# Antibody variants against a helix-turn-helix protein

The target was a helix-turn-helix protein from Actinomycetes, and the sequence used may represent a single domain of it.

Target sequence: MVRLPLTPAQIEAGRRLGTHLRTARGDRDLASVAEAAGISPETLRKIETGRLPSPAFGTVVALSQALDIPLQELADTWRAASLAESA

The binder was an antibody Fv of 225 residues.

Starting design: VH: EVTLKESGPALVKPTQTLTLTCTFSGFSFTNAQIQIGWIRQPPGKALEWLANISSRDKKYYNPSLKNRLTISKDTSKNQVVLTMTNMDPVDTATYYCARDIDGDIDVWGQGTMVTVSS VL: DIQMTQSPSSLSASVGDRVTITCLASEDIHAFLAWYQQKPGKAPKLLIYAADELQSGVPSRFSGSGSGTDYTLTISSLQPEDFATYYCQQSLSSSLTFGGGTKVEIK

The two are predicted to dock like this:
């Protein structure tokens, strides 16, 4: 199956999501957060750095729960950078 | 330009406490990804990590040396300070200040040689 | 504590050679592996992070690979400035550990 390349908008949205998740994790251990979210530490690092910009929705829900971030905040970050600036 | 510069004594007697200061510039020490720490290298030997401190004052120590090490920071002076108690000749090494970004040391100081002898 | 075993401890090579250095972790470190180059009398320099990511300003002849416990640094065509000691380092745990180093010498 041939996968279509991500659009620039999708790449940028993934970068915003990754930055949001990394900021929320703060000083918490990456491996512990990854375990709580049911993903590998390598996958979480890729998500946080924007190397995996469009993670599966179930992964985003699990990270929302592991980091105690309202899921809507992650969704808002994905859709538009301007919504995140005023928070 | 990001820089780290170590300062402290070149010679310490056995049993004395070593105090090393790292003065950093060219970046803001406010991001949770950033830690500043210390790594040493005895002459001709491998690198050994000693301690890190985060911008939020969380401290990490090499378990084998934990009882001898204290790390602290003074953000108003852009300084990180390491103290190491009960120095012994086996502690003779070059001591490096290091900037750690999520575990990767992307900037090293030039290092300072500390000799421990009577 | 995660132990890092580097091999070989030293090697001799000529300019233009392909050089491979290995690093073995005592447990799965999930690509939390960095490579450093150190020339005599100088501080180490970061080459590779996240097992295979090239640091800015590092020549493309350097590459990293591996997963799990087994990692490799490769220099595709050795240059005169590449004669140095190389160290791996894991960062999965908050207790960072380094390999014993690999000295690359001129043949």
């Amino acid at each position: 199956m041939v996968r279509l390349p991500l659009t620039p908008a999708q790449i940028e949205a993934g970068r915003r999501l990754g930055t949001h998740l990394r900021t929320a994790r703060g000083d918490r251990d990456l491996a512990s957060v990854a375990e709580a979210a049911g993903i590998s530490p390598e996958t979480l690092r890729k998500i946080e750095t924007g190397r995996l910009p469009s993670p599966a929705f179930g992964t985003v829900v699990a990270l929302s729960q592991a980091l105690d971030i309202p899921l809507q905040e992650l969704a808002d970050t994905w859709r538009a950078a301007s919504l995140a600036e005023s928070a | 330009e990001v820089t780290l510069k170590e300062s402290g004594p070149a010679l310490v007697k056995p049993t004395q406490t070593l105090t090393l200061t790292c003065t950093f510039s060219g970046f803001s020490f406010t991001n949770a990804q950033i830690q500043i720490g210390w790594i040493r290298q005895p002459p001709g030997k491998a690198l050994e990590w000693l301690a890190n401190i985060s911008s939020r004052d969380k401290k990490y120590y090499n378990p084998s040396l934990k009882n001898r090490l204290t790390i602290s920071k003074d953000t108003s002076k852009n300084q990180v300070v390491l103290t190491m108690t009960n120095m012994d000749p086996v502690d003779t090494a070059t001591y490096y200040c290091a900037r750690d970004i999520d575990g990767d040391i992307d900037v090293w100081g030039q290092g300072t040689m500390v000799t421990v002898s009577s | 504590d995660i132990q890092m075993t580097q091999s070989p401890s030293s090697l001799s090579a000529s300019v233009g050679d392909r050089v491979t250095i290995t690093c073995l972790a005592s447990e799965d470190i999930h690509a939390f592996l960095a490579w450093y180059q150190q020339k005599p009398g100088k501080a180490p320099k970061l080459l590779i992070y996240a097992a295979d990511e090239l640091q800015s300003g590092v020549p493309s002849r350097f590459s990293g690979s591996g997963s799990g416990t087994d990692y490799t640094l490769t220099i595709s065509s050795l240059q005169p400035e590449d004669f140095a000691t190389y160290y791996c380092q894991q960062s999965l745990s908050s207790s960072l550990t380094f390999g014993g180093g690999t000295k690359v010498e001129i043949k």

The site comprised the helical residues R22, T23, R25, L30, A31, P41, E42, R45 and E48 and the loop residues G26, D27, R28, D29, S40 and R51. Target residues appear here without a prefix, while H: and L: mark the antibody's heavy and light chains, each numbered sequentially rather than by an antibody scheme. All structures and changes in binding were predictions of a computational model, and none was observed experimentally.

In the starting design, which served as the first running best, H:D102 formed a salt bridge with R22, H:D104 with R45, and L:E53 with R51. CDR-H1 lay against R22 and G26, and the light chain covered L30, P41 and E42.

1. H:D104E, in CDR-H3, was predicted to impair binding. The aspartate had paired with R45, whereas the glutamate variant could not be placed reliably on the target. Since the charge was unchanged, the extra methylene group may have positioned the carboxylate poorly.

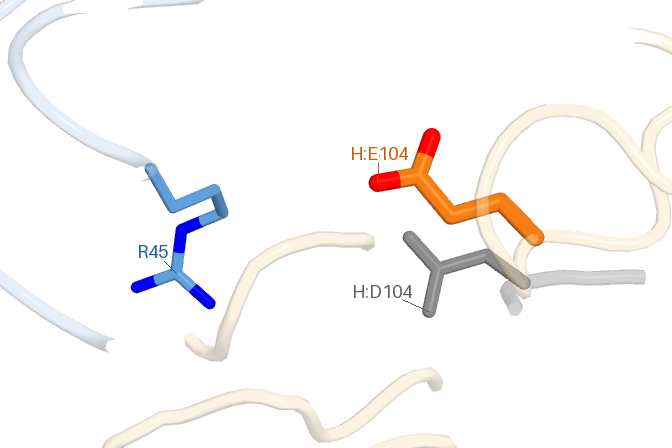
H:D104E near target R45, with the old side chain in gray, the new one in orange and the target in blue. Each close-up shows one of several predicted models, with close polar atoms joined by dashes; the text counts only contacts that most of the models share.

2. With H:A32V and H:D104A together, predicted affinity decreased sharply. H:A32 had rested against G26 and made a backbone hydrogen bond to R22, but the variant gave no dependable structure. Alanine at H:104 could not form the salt bridge to R45, and the branched valine may have crowded G26. The two effects could not be separated.

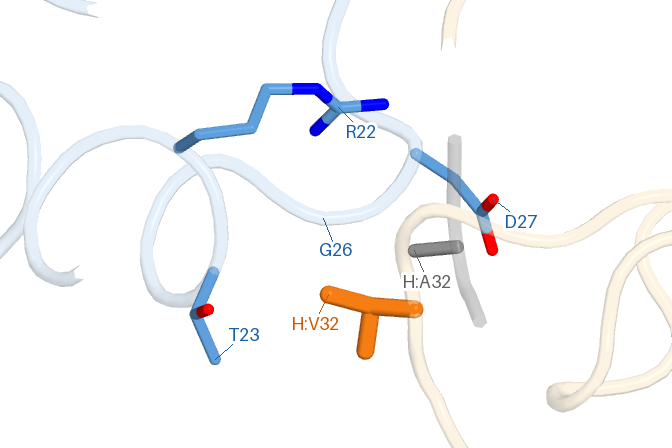
H:A32V with target R22, T23, G26 and D27.

3. H:Q33L, in CDR-H1, came out far behind in the prediction. Glutamine had lain against R22, and the binding geometry with leucine was uncertain. A polar amide probably suited this charged neighbor better than a branched hydrocarbon did.

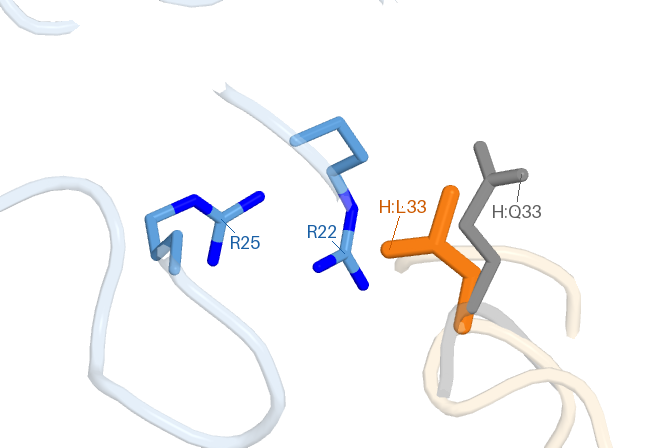
H:Q33L, superimposed on the earlier design's pose, with target R22 and R25.

4. L:F32L, in CDR-L1, increased predicted affinity and entered the running best. Phenylalanine had touched target L30, P41 and R45, and leucine kept the contacts with L30 and R45. H:D102 gained packing and a backbone hydrogen bond with R45, while the H:D104 salt bridge to R45 and the H:A32 hydrogen bond to R22 were lost. The smaller hydrophobic side chain may have let the interface settle differently around R45.

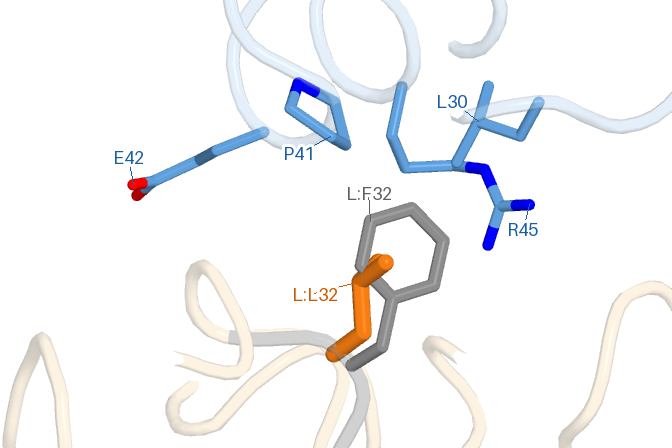
L:F32L with target L30, P41, E42 and R45.

5. L:L32Y was predicted to impair binding severely. Leucine had fitted against target L30 and R45, but no convincing complex emerged with tyrosine. Both aromatic residues had now trailed leucine, suggesting that this spot had limited room for a rigid ring.

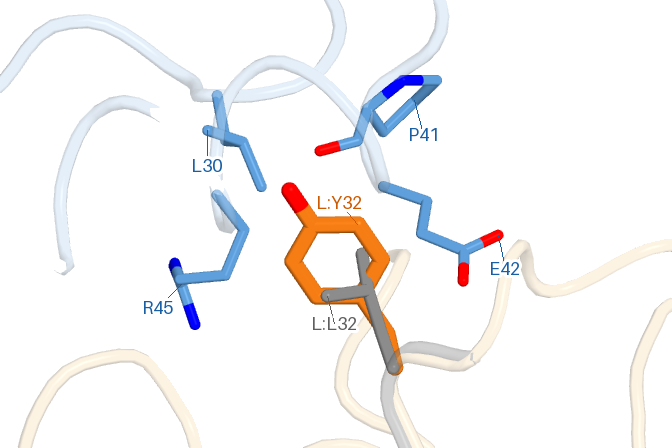
L:L32Y, overlaid on the earlier design's pose, with target L30, P41, E42 and R45.

6. H:D102L, in CDR-H3, caused a large decrease in predicted affinity. Although close to the like-charged E48, the aspartate had formed a salt bridge with R22 and contacted R45. The leucine variant had no reliable placement, plausibly because it put an uncharged, hydrophobic group among arginines.

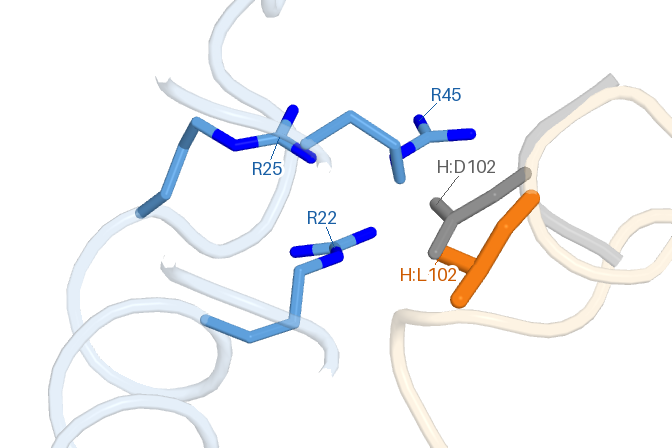
H:D102L, superimposed on the earlier design's pose, with target R22, R25 and R45.

7. The pair H:Q35R and H:D106E came out ahead in the prediction, and both were carried forward. Neither position, in CDR-H1 and CDR-H3 respectively, touched the target consistently before or after. Elsewhere, H:S54 gained a hydrogen bond to D27 and H:D102 a salt bridge to R45. The benefit was presumably indirect, perhaps through loop positioning, and could not be assigned to either mutation.

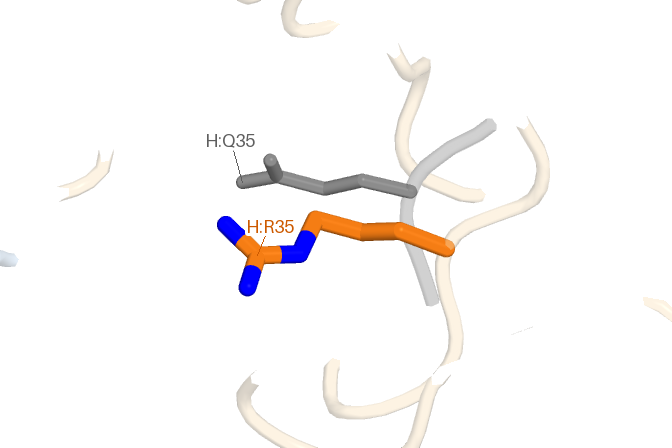
H:Q35R, with no target residue near enough to be drawn.

8. H:Y60R with H:D102E left predicted affinity about the same, and neither was kept. In CDR-H2, tyrosine had only grazed D27, whereas arginine hydrogen-bonded to its backbone and paired with D29. Glutamate at H:102 kept the aspartate's salt bridges to R22 and R25 but lost the one to R45. Salt bridges also formed from H:K58 to D29 and from H:D104 to R45, while L:L32 lost contact with R45. Gains and losses may have cancelled.

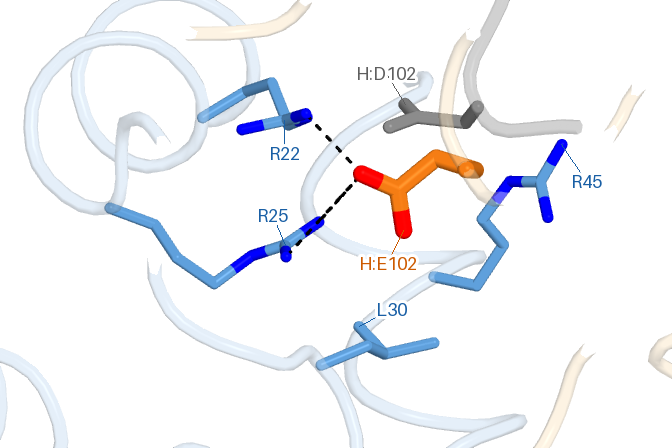
H:D102E with target R22, R25, L30 and R45.

9. Predicted affinity decreased greatly with H:R56P, in CDR-H2. The arginine had merely brushed G26 and D27, so lost contacts hardly explained the result. The variant's position on the target was unresolved, but proline restricts the backbone and lacks an amide hydrogen, and it may have distorted the loop.

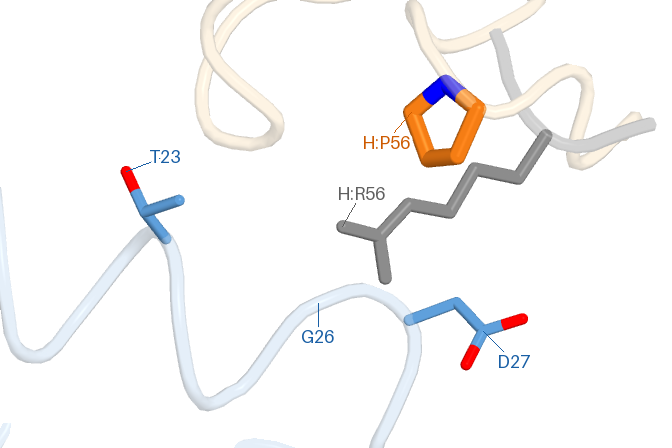
H:R56P with target T23, G26 and D27.

10. H:Y60N was predicted to improve binding, and this variant became the running best. Asparagine gave up the tyrosine's marginal contact with D27 and made no lasting one of its own. However, H:S54 now packed against D27, and H:K58 gained a hydrogen bond to the D27 backbone and a salt bridge with D29, although H:D102 lost its contacts with R45. Removing the bulky ring may have helped CDR-H2 approach the acidic loop.

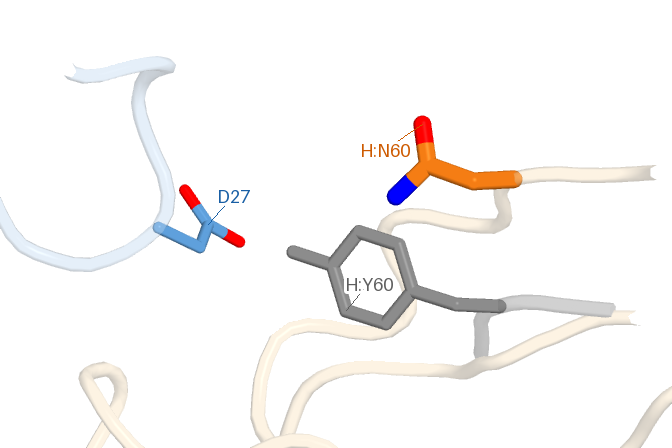
H:Y60N with target D27.

11. The variant carrying H:I101M and L:E53S drew roughly level in the prediction and was not retained. The faint contact of H:I101 with R22 disappeared. In CDR-L2, serine scarcely reached R51, where glutamate had supplied both packing and a salt bridge. That ion pair apparently contributed little, unless the methionine offset its loss.

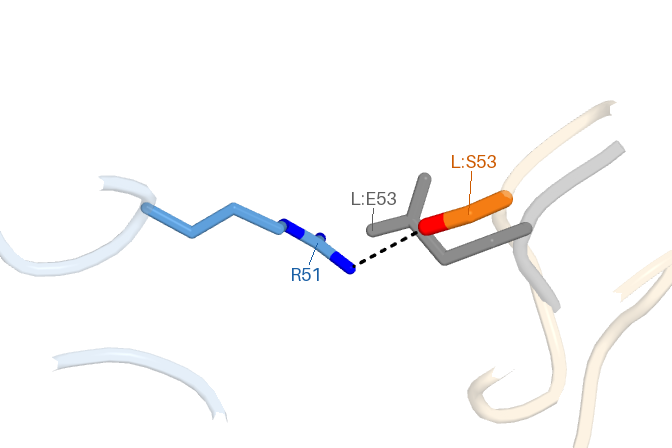
L:E53S with target R51.

12. Combining H:D102E with L:E53Q strongly decreased predicted affinity. Glutamate at H:102 retained the salt bridges to R22 and R25, added one to R45 and remained close to E48. Glutamine still lay against R51 without the charge pairing, and H:S54 no longer packed against D27. These contacts did not readily explain so large a decrease.

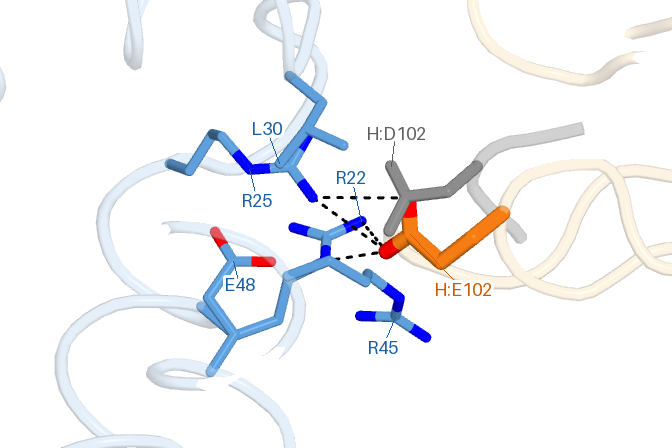
H:D102E with target R22, R25, L30, R45 and E48.

13. H:D102E paired with L:H30Y finished far behind the running best in the prediction. Here the glutamate held the salt bridge to R25 but not to R22. In CDR-L1, histidine had touched P41, and tyrosine spread across S40, P41 and E42. Either the lost R22 pairing or the larger ring could have been responsible.

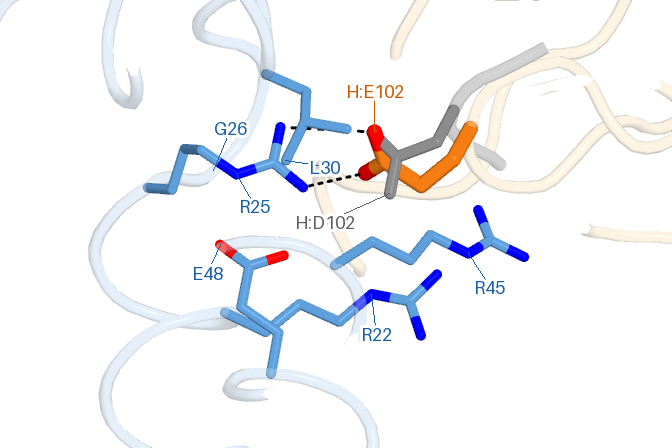
H:D102E with target R22, R25, G26, L30, R45 and E48.

14. H:A32H and L:L92V together were predicted to impair binding greatly. Histidine still met G26, but in CDR-L3 the shorter valine lost leucine's contact with P41 and only skimmed D29. CDR-H2 also loosened: H:S54 and H:R56 stopped packing against D27, and H:K58 lost its salt bridge to D29. Added bulk at G26, reduced cover of P41, or both may have shifted the antibody.

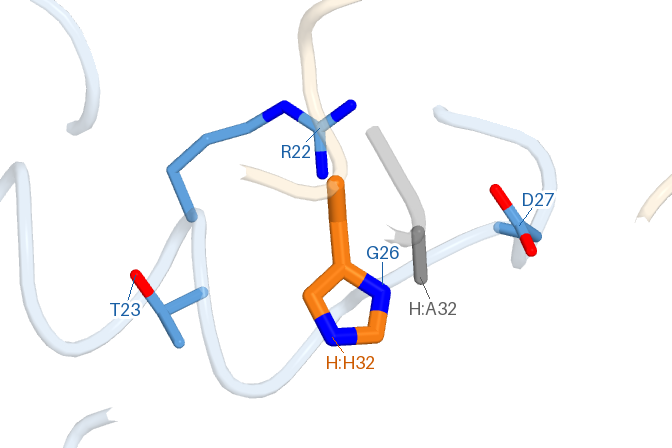
H:A32H with target R22, T23, G26 and D27.

15. Predicted affinity was essentially unchanged by H:R56K with L:E53Q, so the running best stood. Lysine lay against D27 as the arginine had in the running best, and glutamine touched R51 without a salt bridge. H:D102 gained packing with R45, while H:S54 lost packing with D27. Also lost were the salt bridges from H:K58 to D29 and from H:D104 to R45, the latter having returned in the running best. The tolerance of L:E53Q here pointed toward H:D102E as the liability in variant 12, without proving it.

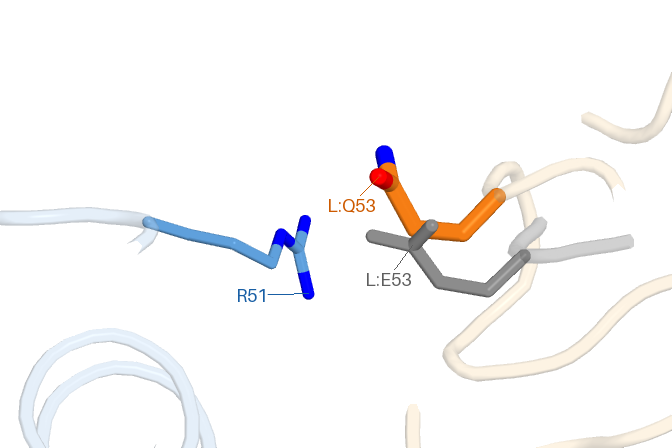
L:E53Q with target R51.

16. H:R35H decreased predicted affinity. Arginine had been at the edge of contact with D29, and histidine made no persistent contact. H:K58 lost its bonds to D27 and D29 and H:S54 its packing against D27, although H:D102 regained R45. The long, positive arginine may have helped hold the acidic loop near CDR-H2.

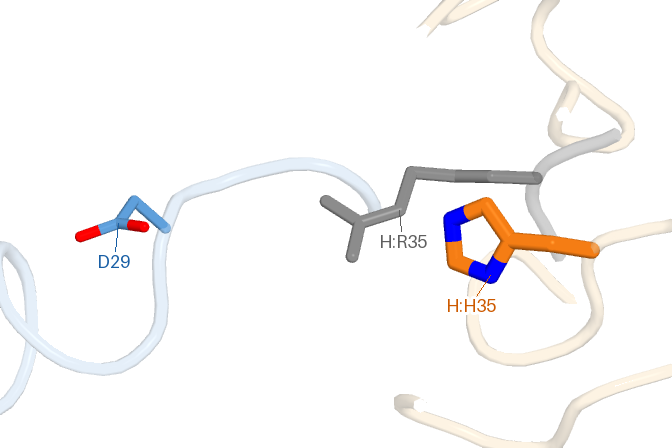
H:R35H with target D29.

17. H:A32S came out behind in the prediction. Serine sat against G26 just as alanine had, but the packing of H:S54 against D27 was lost. The local contacts offered no clear cause, although a hydroxyl group may have been costly to bury there.

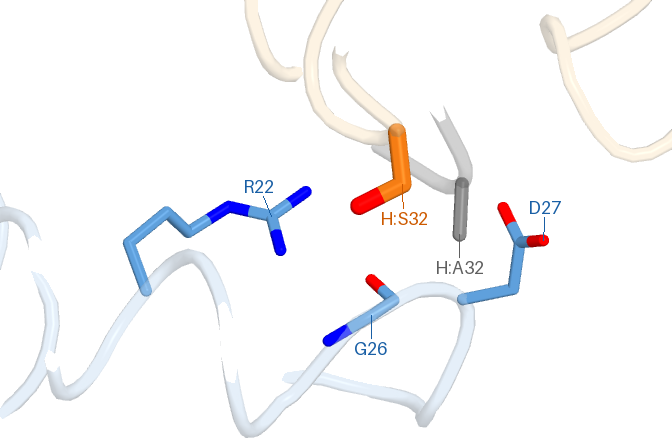
H:A32S with target R22, G26 and D27.

18. H:K58N was predicted to impair binding. Asparagine still touched D27 but made neither the hydrogen bond to its backbone nor the salt bridge to D29. H:S54 lost packing against D27, and R45 exchanged its salt bridge with H:D104 for one with H:D102. The acidic loop appeared to favor the reach and charge of lysine.

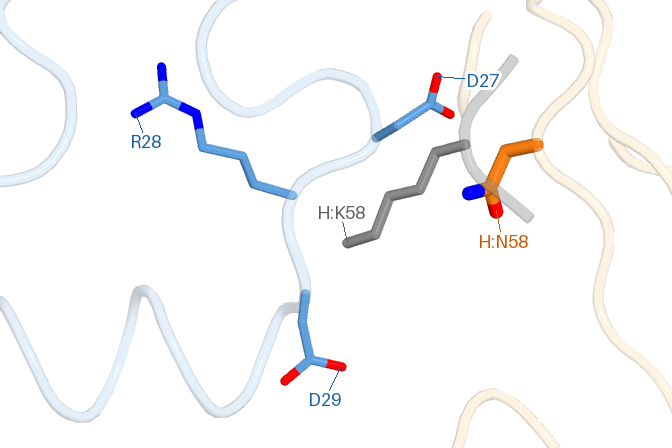
H:K58N with target D27, R28 and D29.

The best design overall was variant 10, which carried H:Q35R, H:Y60N, H:D106E and L:F32L. It came out far ahead of the starting design in the prediction, and its interface was modelled with moderate confidence.

Final design: VH: EVTLKESGPALVKPTQTLTLTCTFSGFSFTNAQIRIGWIRQPPGKALEWLANISSRDKKNYNPSLKNRLTISKDTSKNQVVLTMTNMDPVDTATYYCARDIDGDIEVWGQGTMVTVSS VL: DIQMTQSPSSLSASVGDRVTITCLASEDIHALLAWYQQKPGKAPKLLIYAADELQSGVPSRFSGSGSGTDYTLTISSLQPEDFATYYCQQSLSSSLTFGGGTKVEIK

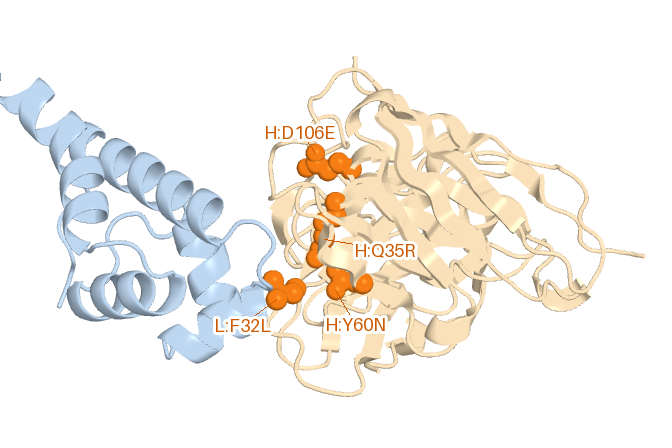
The whole final complex, with the target in pale blue, the binder in pale orange and the side chains that differ from the start as orange spheres.

Taken together, the predictions favored a binder that matched the target's basic, acidic and hydrophobic patches. The basic patch of R22, R25 and R45 was best met by short acidic side chains at H:D102 and H:D104, with the polar H:Q33 alongside. The acidic loop at D27 and D29 favored the long, positive H:K58, accompanied by a hydrogen bond from H:S54 and packing from arginine or lysine at H:56. Arginine at H:35 and the compact H:N60 seemed to support this arrangement with little direct contact, and alanine remained the preferred residue at H:32, against G26.

On the hydrophobic patch, the predictions favored the aliphatic L:L32 against target L30, while L:H30 and L:L92 covered P41 and L:A31 met the neighboring E42. L:D52 and L:E53 both paired with R51, although the charge at L:53 appeared dispensable. The changes to avoid, according to the predictions, were aromatic rings at L:32, leucine at H:33 or H:102, proline at H:56, and a longer acid at H:104 and probably at H:102.